# Minibinder design review: histidine-containing phosphotransfer protein

The target is a histidine-containing phosphotransfer protein from Mesangiospermae.

Target sequence: GFLDDQFNQLQKLQDESSPYFVMEVMTMFFGDSEKLLNRIALALEQKPVDFKSVDSNVHQFKGSSASVGVARVKDVCTNFRNICEAQNLEGCVNCLQQLQQEYSLLRINLQYLFRLQQEIQAAGGSVSTVE

Starting binder: MKKKKKKKKKKKYNKLKKKMESAKNKKLTKEELREIDYEFLFVLSSLDDSKEILELLKLFKEVLKANKKARPN

Backbone model:
Amino acid sequence: GFLDDQFNQLQKLQDESSPYFVMEVMTMFFGDSEKLLNRIALALEQKPVDFKSVDSNVHQFKGSSASVGVARVKDVCTNFRNICEAQNLEGCVNCLQQLQQEYSLLRINLQYLFRLQQEIQAAGGSVSTVE
Amino acid sequence: MKKKKKKKKKKKYNKLKKKMESAKNKKLTKEELREIDYEFLFVLSSLDDSKEILELLKLFKEVLKANKKARPN
Repeated sequence: GFLDDQFNQLQKLQDESSPYFVMEVMTMFFGDSEKLLNRIALALEQKPVDFKSVDSNVHQFKGSSASVGVARVKDVCTNFRNICEAQNLEGCVNCLQQLQQEYSLLRINLQYLFRLQQEIQAAGGSVSTVE
Repeated sequence: MKKKKKKKKKKKYNKLKKKMESAKNKKLTKEELREIDYEFLFVLSSLDDSKEILELLKLFKEVLKANKKARPN
């Protein structure tokens, strides 16, 4: 699935004293991810194409994805780096489109889960997402 | 070559850990928190060991707890 065991470990850190911890970390991840996606797109539009910048930003995106446990985005980044190393511009454009699609799906699903969590909290419940 | 890159990554990781240990029991300014957020994400993206990742996440959680007023949700 798009979430792996590292995400489960992140969830286990959330407790009554930090009931929004997963949301806070993932919100930071989303903001960083959108900056990285924008930088990748700009690097691919350079004349000549700035493949070093593409690789650097994809590498960072892969690392952050692995650290928060979003496996499908990470896997797309792994393939993207290989395509970028080959300096295959058409392949990189296709990889960016795939990466944007996987990221969008991830964001939509996680934001839905965070809205449900906030609704439970607003109803006066203590939030414990692991229990 | 990979050993030199790994040594540099570990140095950045240890530096950030010490910074967060100092910060988890005190209030920070908005600017100081933004700097920690950036460094946290950057260092986190460079780690490949689950134990180190979880340790950094735990420290960040304590920094967030200590600084809730400075960070509106």

All structures and effects on binding described here are computed, not measured.

## L41V/K65L

Binder L41, in helix 2, rests against target M28 and D32, while K65, in helix 3, touches target S17. The mutant ranks far worse than the starting design, which remains the incumbent. V41 and L65 keep the same partners, so the contacts do not explain the drop, though the shorter valine may fill its site less well.

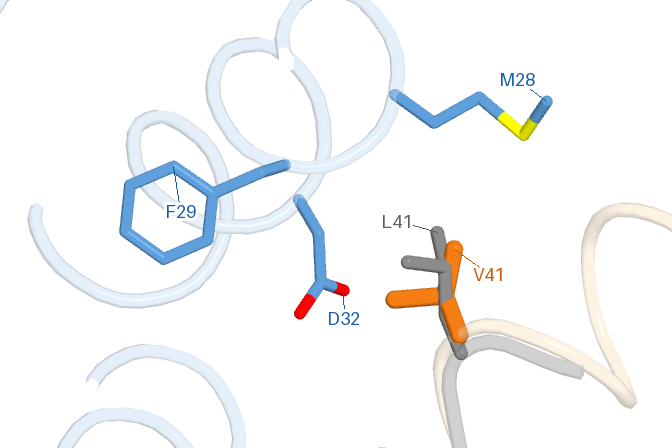
L41V beside target M28, F29 and D32, with the old side chain in gray, the new in orange and target residues in blue. Throughout, dashed lines are the polar contacts of just the one model drawn; the text counts only contacts that most of the models share.

## L44F/L57F

L44 lies against target S67 and hydrogen-bonds to it through the backbone. L57, in helix 3, sits among target L10, L13, F21 and V25. Predicted affinity is much lower, and the mutant cannot be placed reliably on the target. One or both rings may be too bulky for sites that accommodate leucine.

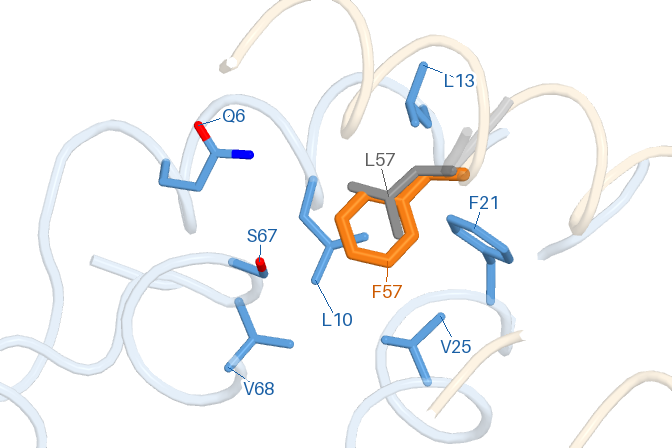
L57F among target L10, L13, F21 and V25.

## L41I/N73Y

L41 touches target M28 and D32, whereas the C-terminal N73 has no stable partner. The ranking hardly moves, and the incumbent stays. I41 trades M28 for F29 while keeping D32, and Y73 reaches target M23. Packing increases elsewhere, but binder S50 loses its hydrogen bond to target Q6, so gains and losses may cancel.

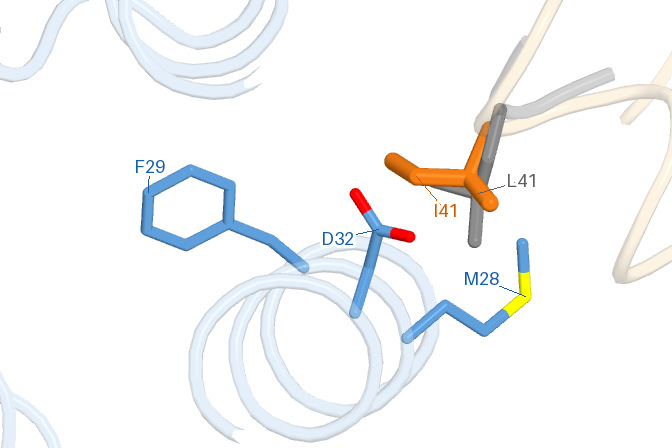
L41I with target M28, F29 and D32.

## L41M/F60M

Both L41 and helix 3's F60 contact target M28, and L41 also meets D32. This mutant ranks better and becomes the incumbent.

M41 adds target F29 without giving up M28 or D32, and M60 stays on M28. Binder F42, L54 and L64 gain contacts with target Q60, L13 and M28 respectively, although the hydrogen bond from S50 to target Q6 disappears. A long, unbranched methionine at 41 plausibly spans this largely nonpolar patch better than leucine, isoleucine or valine, but its effect cannot be separated from that of F60M.

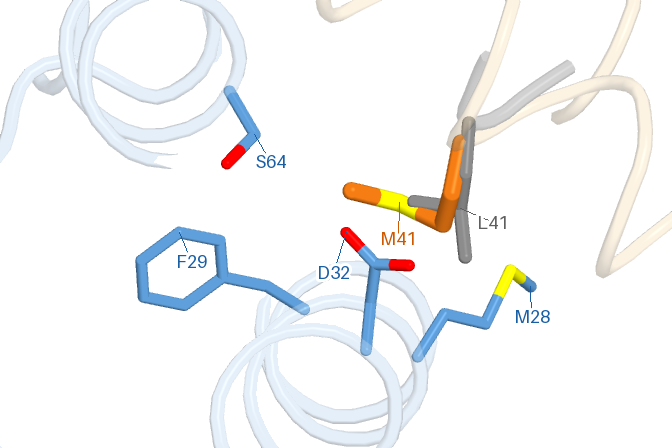
L41M with target M28, F29, D32 and S64.

## F42Y/K65R

F42, in helix 2, leans on target Q60, and K65 only grazes target S17 and S18. Predicted affinity is essentially unchanged, so neither mutation is kept. Y42 retains Q60, and R65 hydrogen-bonds to S17. A bond to a loop serine may bring little because water competes for it.

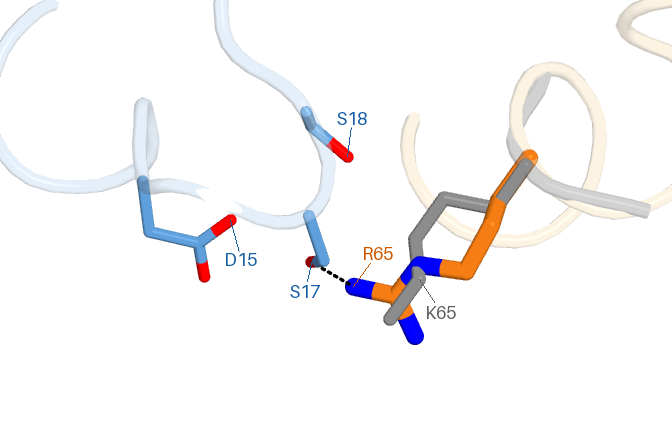
K65R near target D15, S17 and S18.

## L47F/I53L

Loop residue L47 brushes target S67, and I53, in helix 3, sits against the same serine. The pair ranks far worse than the incumbent. F47 remains peripheral and L53 adds target Q6, but binder L57 loses target V25. The altered shapes may disturb how helix 3 seats on the hydrophobic surface.

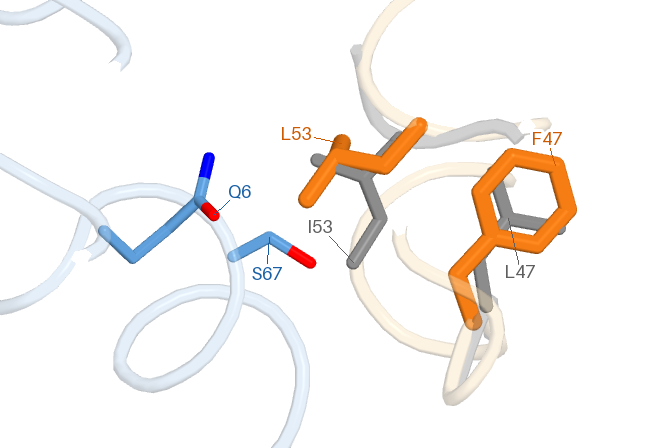
I53L and L47F with target Q6 and S67.

## F42L/K58L

F42 contacts target Q60, and K58, in helix 3, lies along target L13. The result is a near tie, leaving the incumbent in place. L42 only skims Q60, while L58 keeps L13. This suggests that neither the ring at 42 nor the charge at 58 is essential.

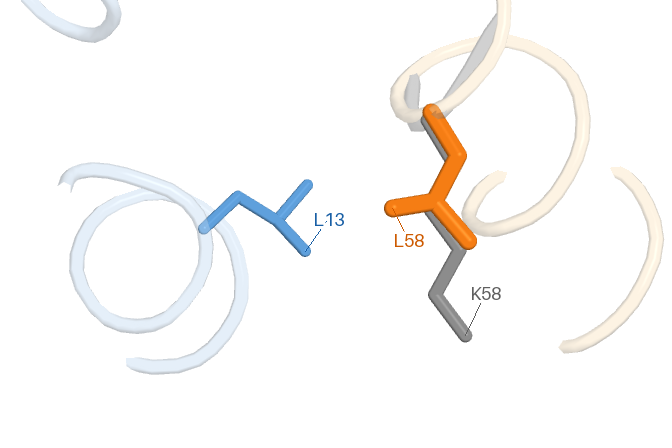
K58L beside target L13.

## F40M/F42V

On helix 2, F40 rests on target M28 and F42 on target Q60. With both replaced, predicted affinity is far lower, and no dependable binding arrangement emerges. Since leucine appears tolerable at 42, losing the F40 ring is a plausible cause, though valine's poor helix propensity could also contribute.

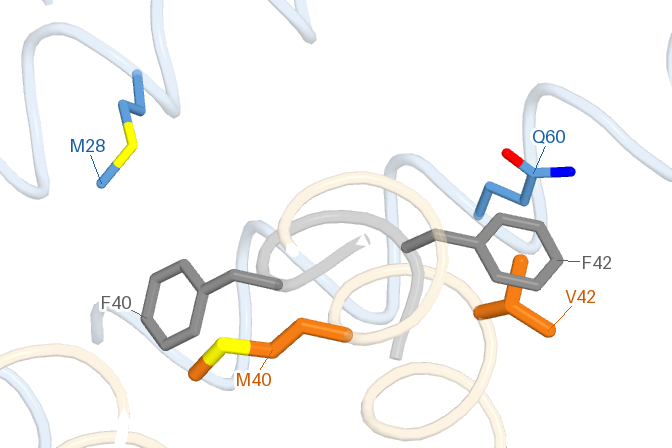
F42V and F40M with target M28 and Q60.

## L44M/M60V

L44 holds target S67 through packing and a backbone hydrogen bond, and M60 touches target M28. The mutant ranks much worse. M44 preserves both interactions, but V60 contacts target F21 instead of M28, and binder L64 also loses M28. Thinner coverage of M28 may be part of the cost, though L44M could share the blame.

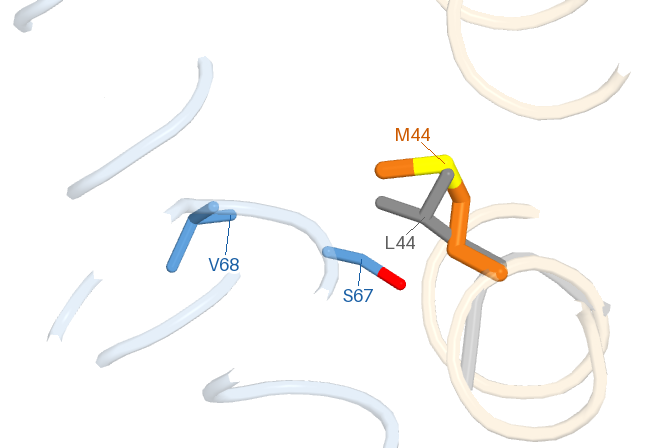
L44M beside target S67 and V68.

## F40Y/M41V

F40 meets target M28, while its neighbor M41 spans target M28, F29 and D32. Predicted affinity comes out much lower, and the modelled complex is too uncertain to assign contacts. Valine probably lacks methionine's reach, consistent with L41V/K65L, and the tyrosine hydroxyl may be hard to accommodate.

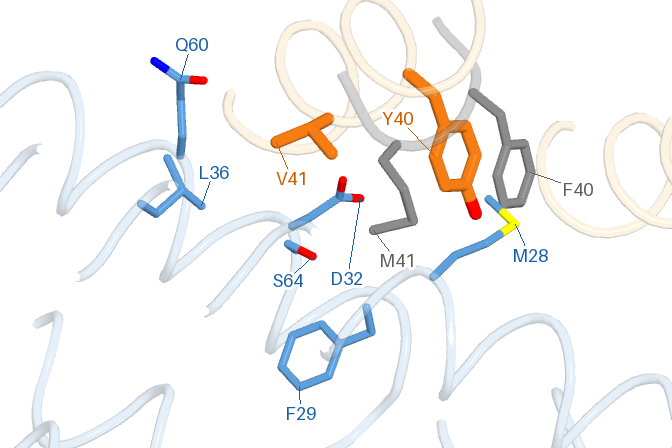
M41V and F40Y with target residues including M28, F29, D32 and L36.

## F40I/K65A

F40 sits against target M28, and K65 makes glancing contact with target S17 and S18. This combination ranks far below the incumbent. Neither new residue holds a steady contact. Binder M60 gains target V25, but L57 loses target L13 and L64 loses target M28. These scattered shifts suggest that the F40 ring helps position the wider interface.

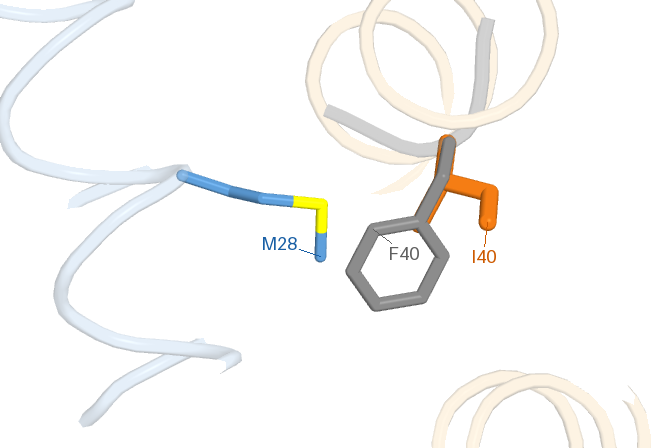
F40I beside target M28.

## L54M/L57V

Both helix 3 leucines touch target L13, and L57 also contacts L10 and V25. Predicted affinity is sharply lower. M54 adds target Q9, whereas V57 touches L10 and F21 but loses L13 and V25. The likely problem is that valine is too short to fill this hydrophobic site.

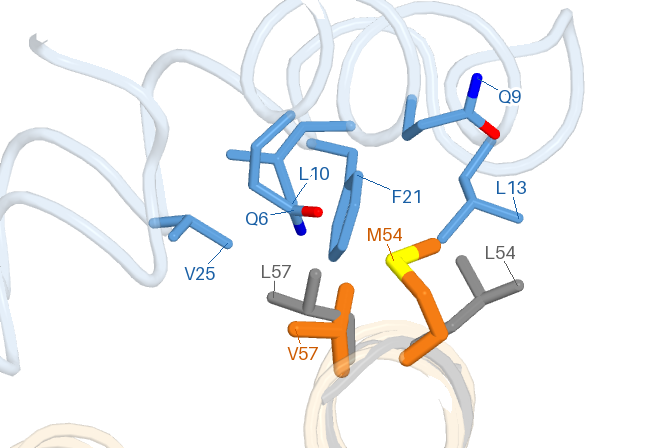
L57V and L54M with target Q9, L10, L13, F21 and V25.

## K61Y/N73I

K61, in helix 3, forms a salt bridge with target D15, hydrogen-bonds to the backbone of L13, and lies against S18 and F21. Binder N73 lightly brushes target Y20 and Q118. The mutant ranks far worse, and its placement on the target is unreliable. Tyrosine cannot replace lysine's positive charge, which probably matters more than the change at the terminus.

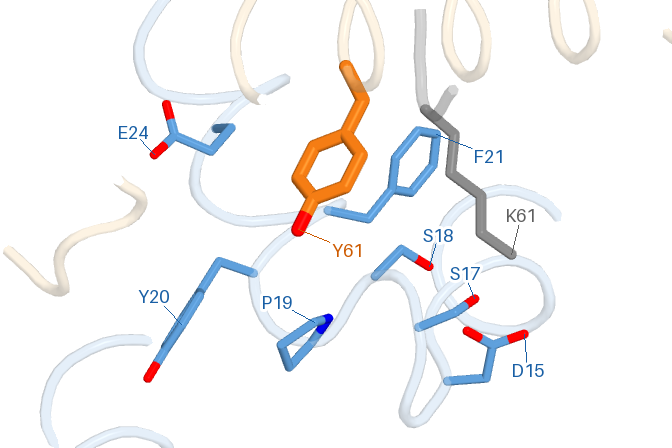
K61Y near target D15, S17, S18 and F21.

## L54M/N67Q

L54 rests on target L13, while N67, farther along helix 3, has no consistent target contact. Predicted affinity is higher, and both mutations join L41M/F60M in the incumbent.

M54 keeps L13 and extends to target Q9. Q67 stays off the target, and binder L64 loses M28, so that contact appears dispensable. Methionine's extra reach along the target helix is the likelier benefit, although glutamine also favors a helix more than asparagine does. The result further points to L57V as the liability in L54M/L57V.

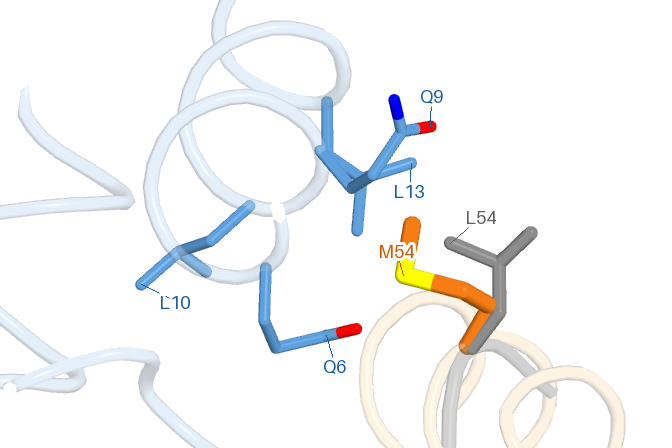
L54M with target Q6, Q9, L10 and L13.

## D37K/N73Q

D37, in helix 2, touches target M28, and N73 has no lasting partner. The mutant ranks level with the incumbent and is not retained. K37 still touches M28, and Q73 remains free. Charge at 37 seems to matter little, as expected beside an uncharged partner.

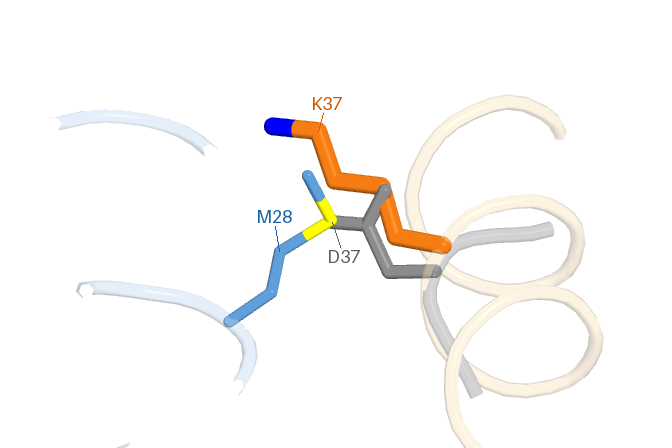
D37K beside target M28.

## M20L/K68R

M20, in helix 1, makes no steady target contact, while K68, in helix 3, forms a salt bridge with target E24. Predicted affinity stays about the same, and the incumbent stands. L20 remains off the interface. R68 keeps the salt bridge and adds hydrogen bonds to target S18 and the backbone of S17, perhaps offset by the cost of shedding water and ordering the side chain.

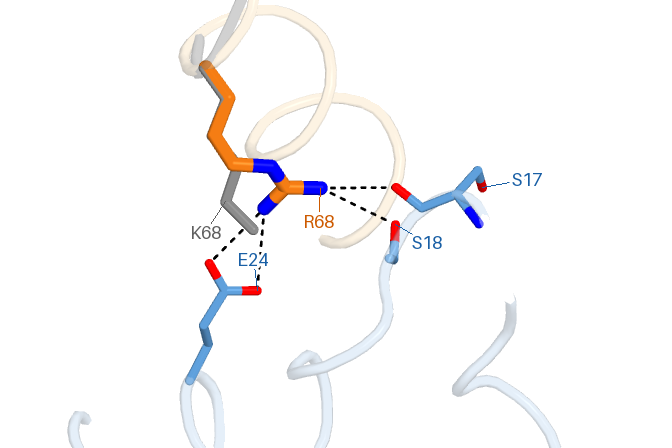
K68R with target S17, S18 and E24.

## S45A/M54H

S45, in helix 2, nestles against target Q60, G63 and S64, and M54 spans target Q9 and L13. Together the mutations rank much worse. A45 keeps its partners, but H54 loses Q9. A rigid, more polar ring probably suits this site less than methionine, though a cost from removing the serine hydroxyl cannot be excluded.

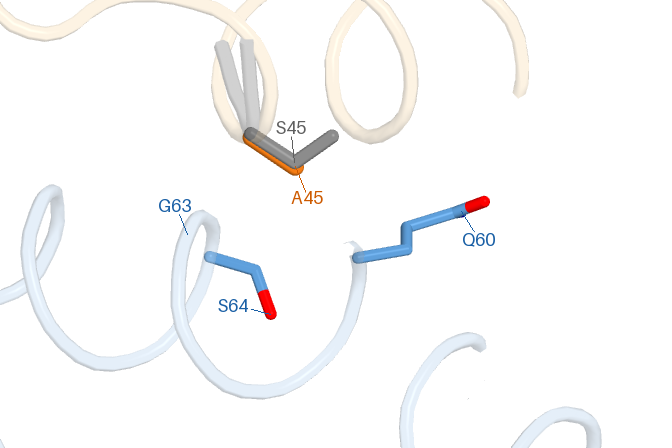
S45A against target Q60, G63 and S64.

## E21K/K68R

E21, in helix 1, has no stable target partner, and K68 pairs with target E24. There is no appreciable change in rank, so the incumbent is kept. K21 stays off the target, and R68 again adds hydrogen bonds to S18 and the S17 backbone while holding E24. The repeated tie suggests that these bonds add little.

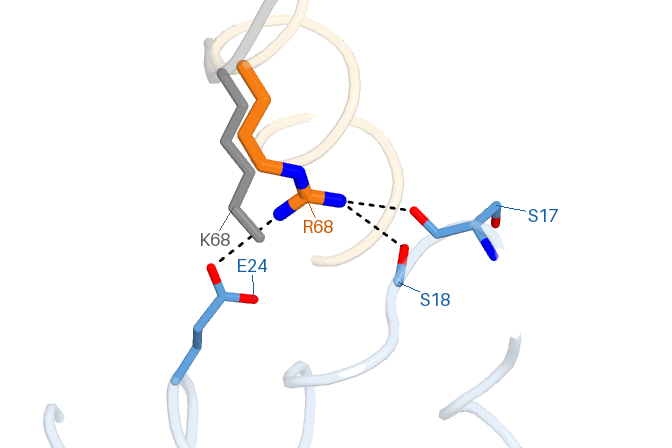
K68R near target S17, S18 and E24.

## L41M/L54M/F60M/N67Q

The best design carries these four mutations and ranks far better than the start, with a confidently predicted interface.

Final binder: MKKKKKKKKKKKYNKLKKKMESAKNKKLTKEELREIDYEFMFVLSSLDDSKEIMELLKLMKEVLKAQKKARPN

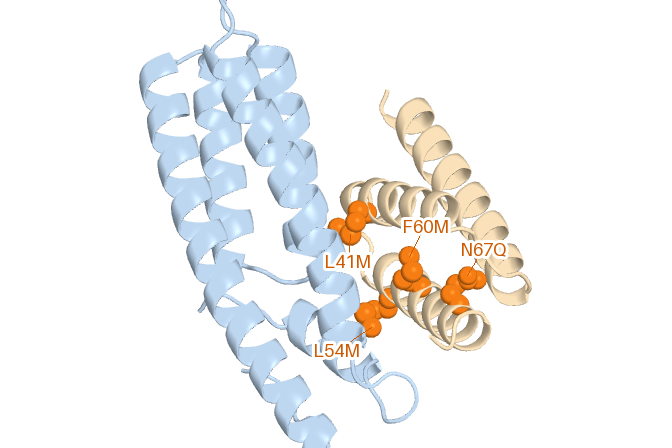
The final complex, with the target pale blue, the binder pale orange and side chains that differ from the start as orange spheres.

The predictions favor close hydrophobic packing from binder helices 2 and 3. Around target M28, they favor phenylalanine at 40 and flexible methionines at 41 and 60, with M41 also reaching F29 and D32. They favor methionine at 54 across target Q9 and L13, and leucine at 57 against L10 and V25. Because the mutations come in pairs, these individual preferences are inferences.

The best-ranked design also keeps L44 and I53 against target S67, a small serine at 45 against G63 and S64, and positive charges at 61 and 68 facing D15 and E24. Binder positions 37, 42 and 58 appear more tolerant, and extra hydrogen bonds to target S17 and S18 bring no clear predicted gain. The changes to avoid, as modelled, are replacing F40, shortening 41, 57 or 60 to valine, and introducing rings at 44, 54, 57 or 61.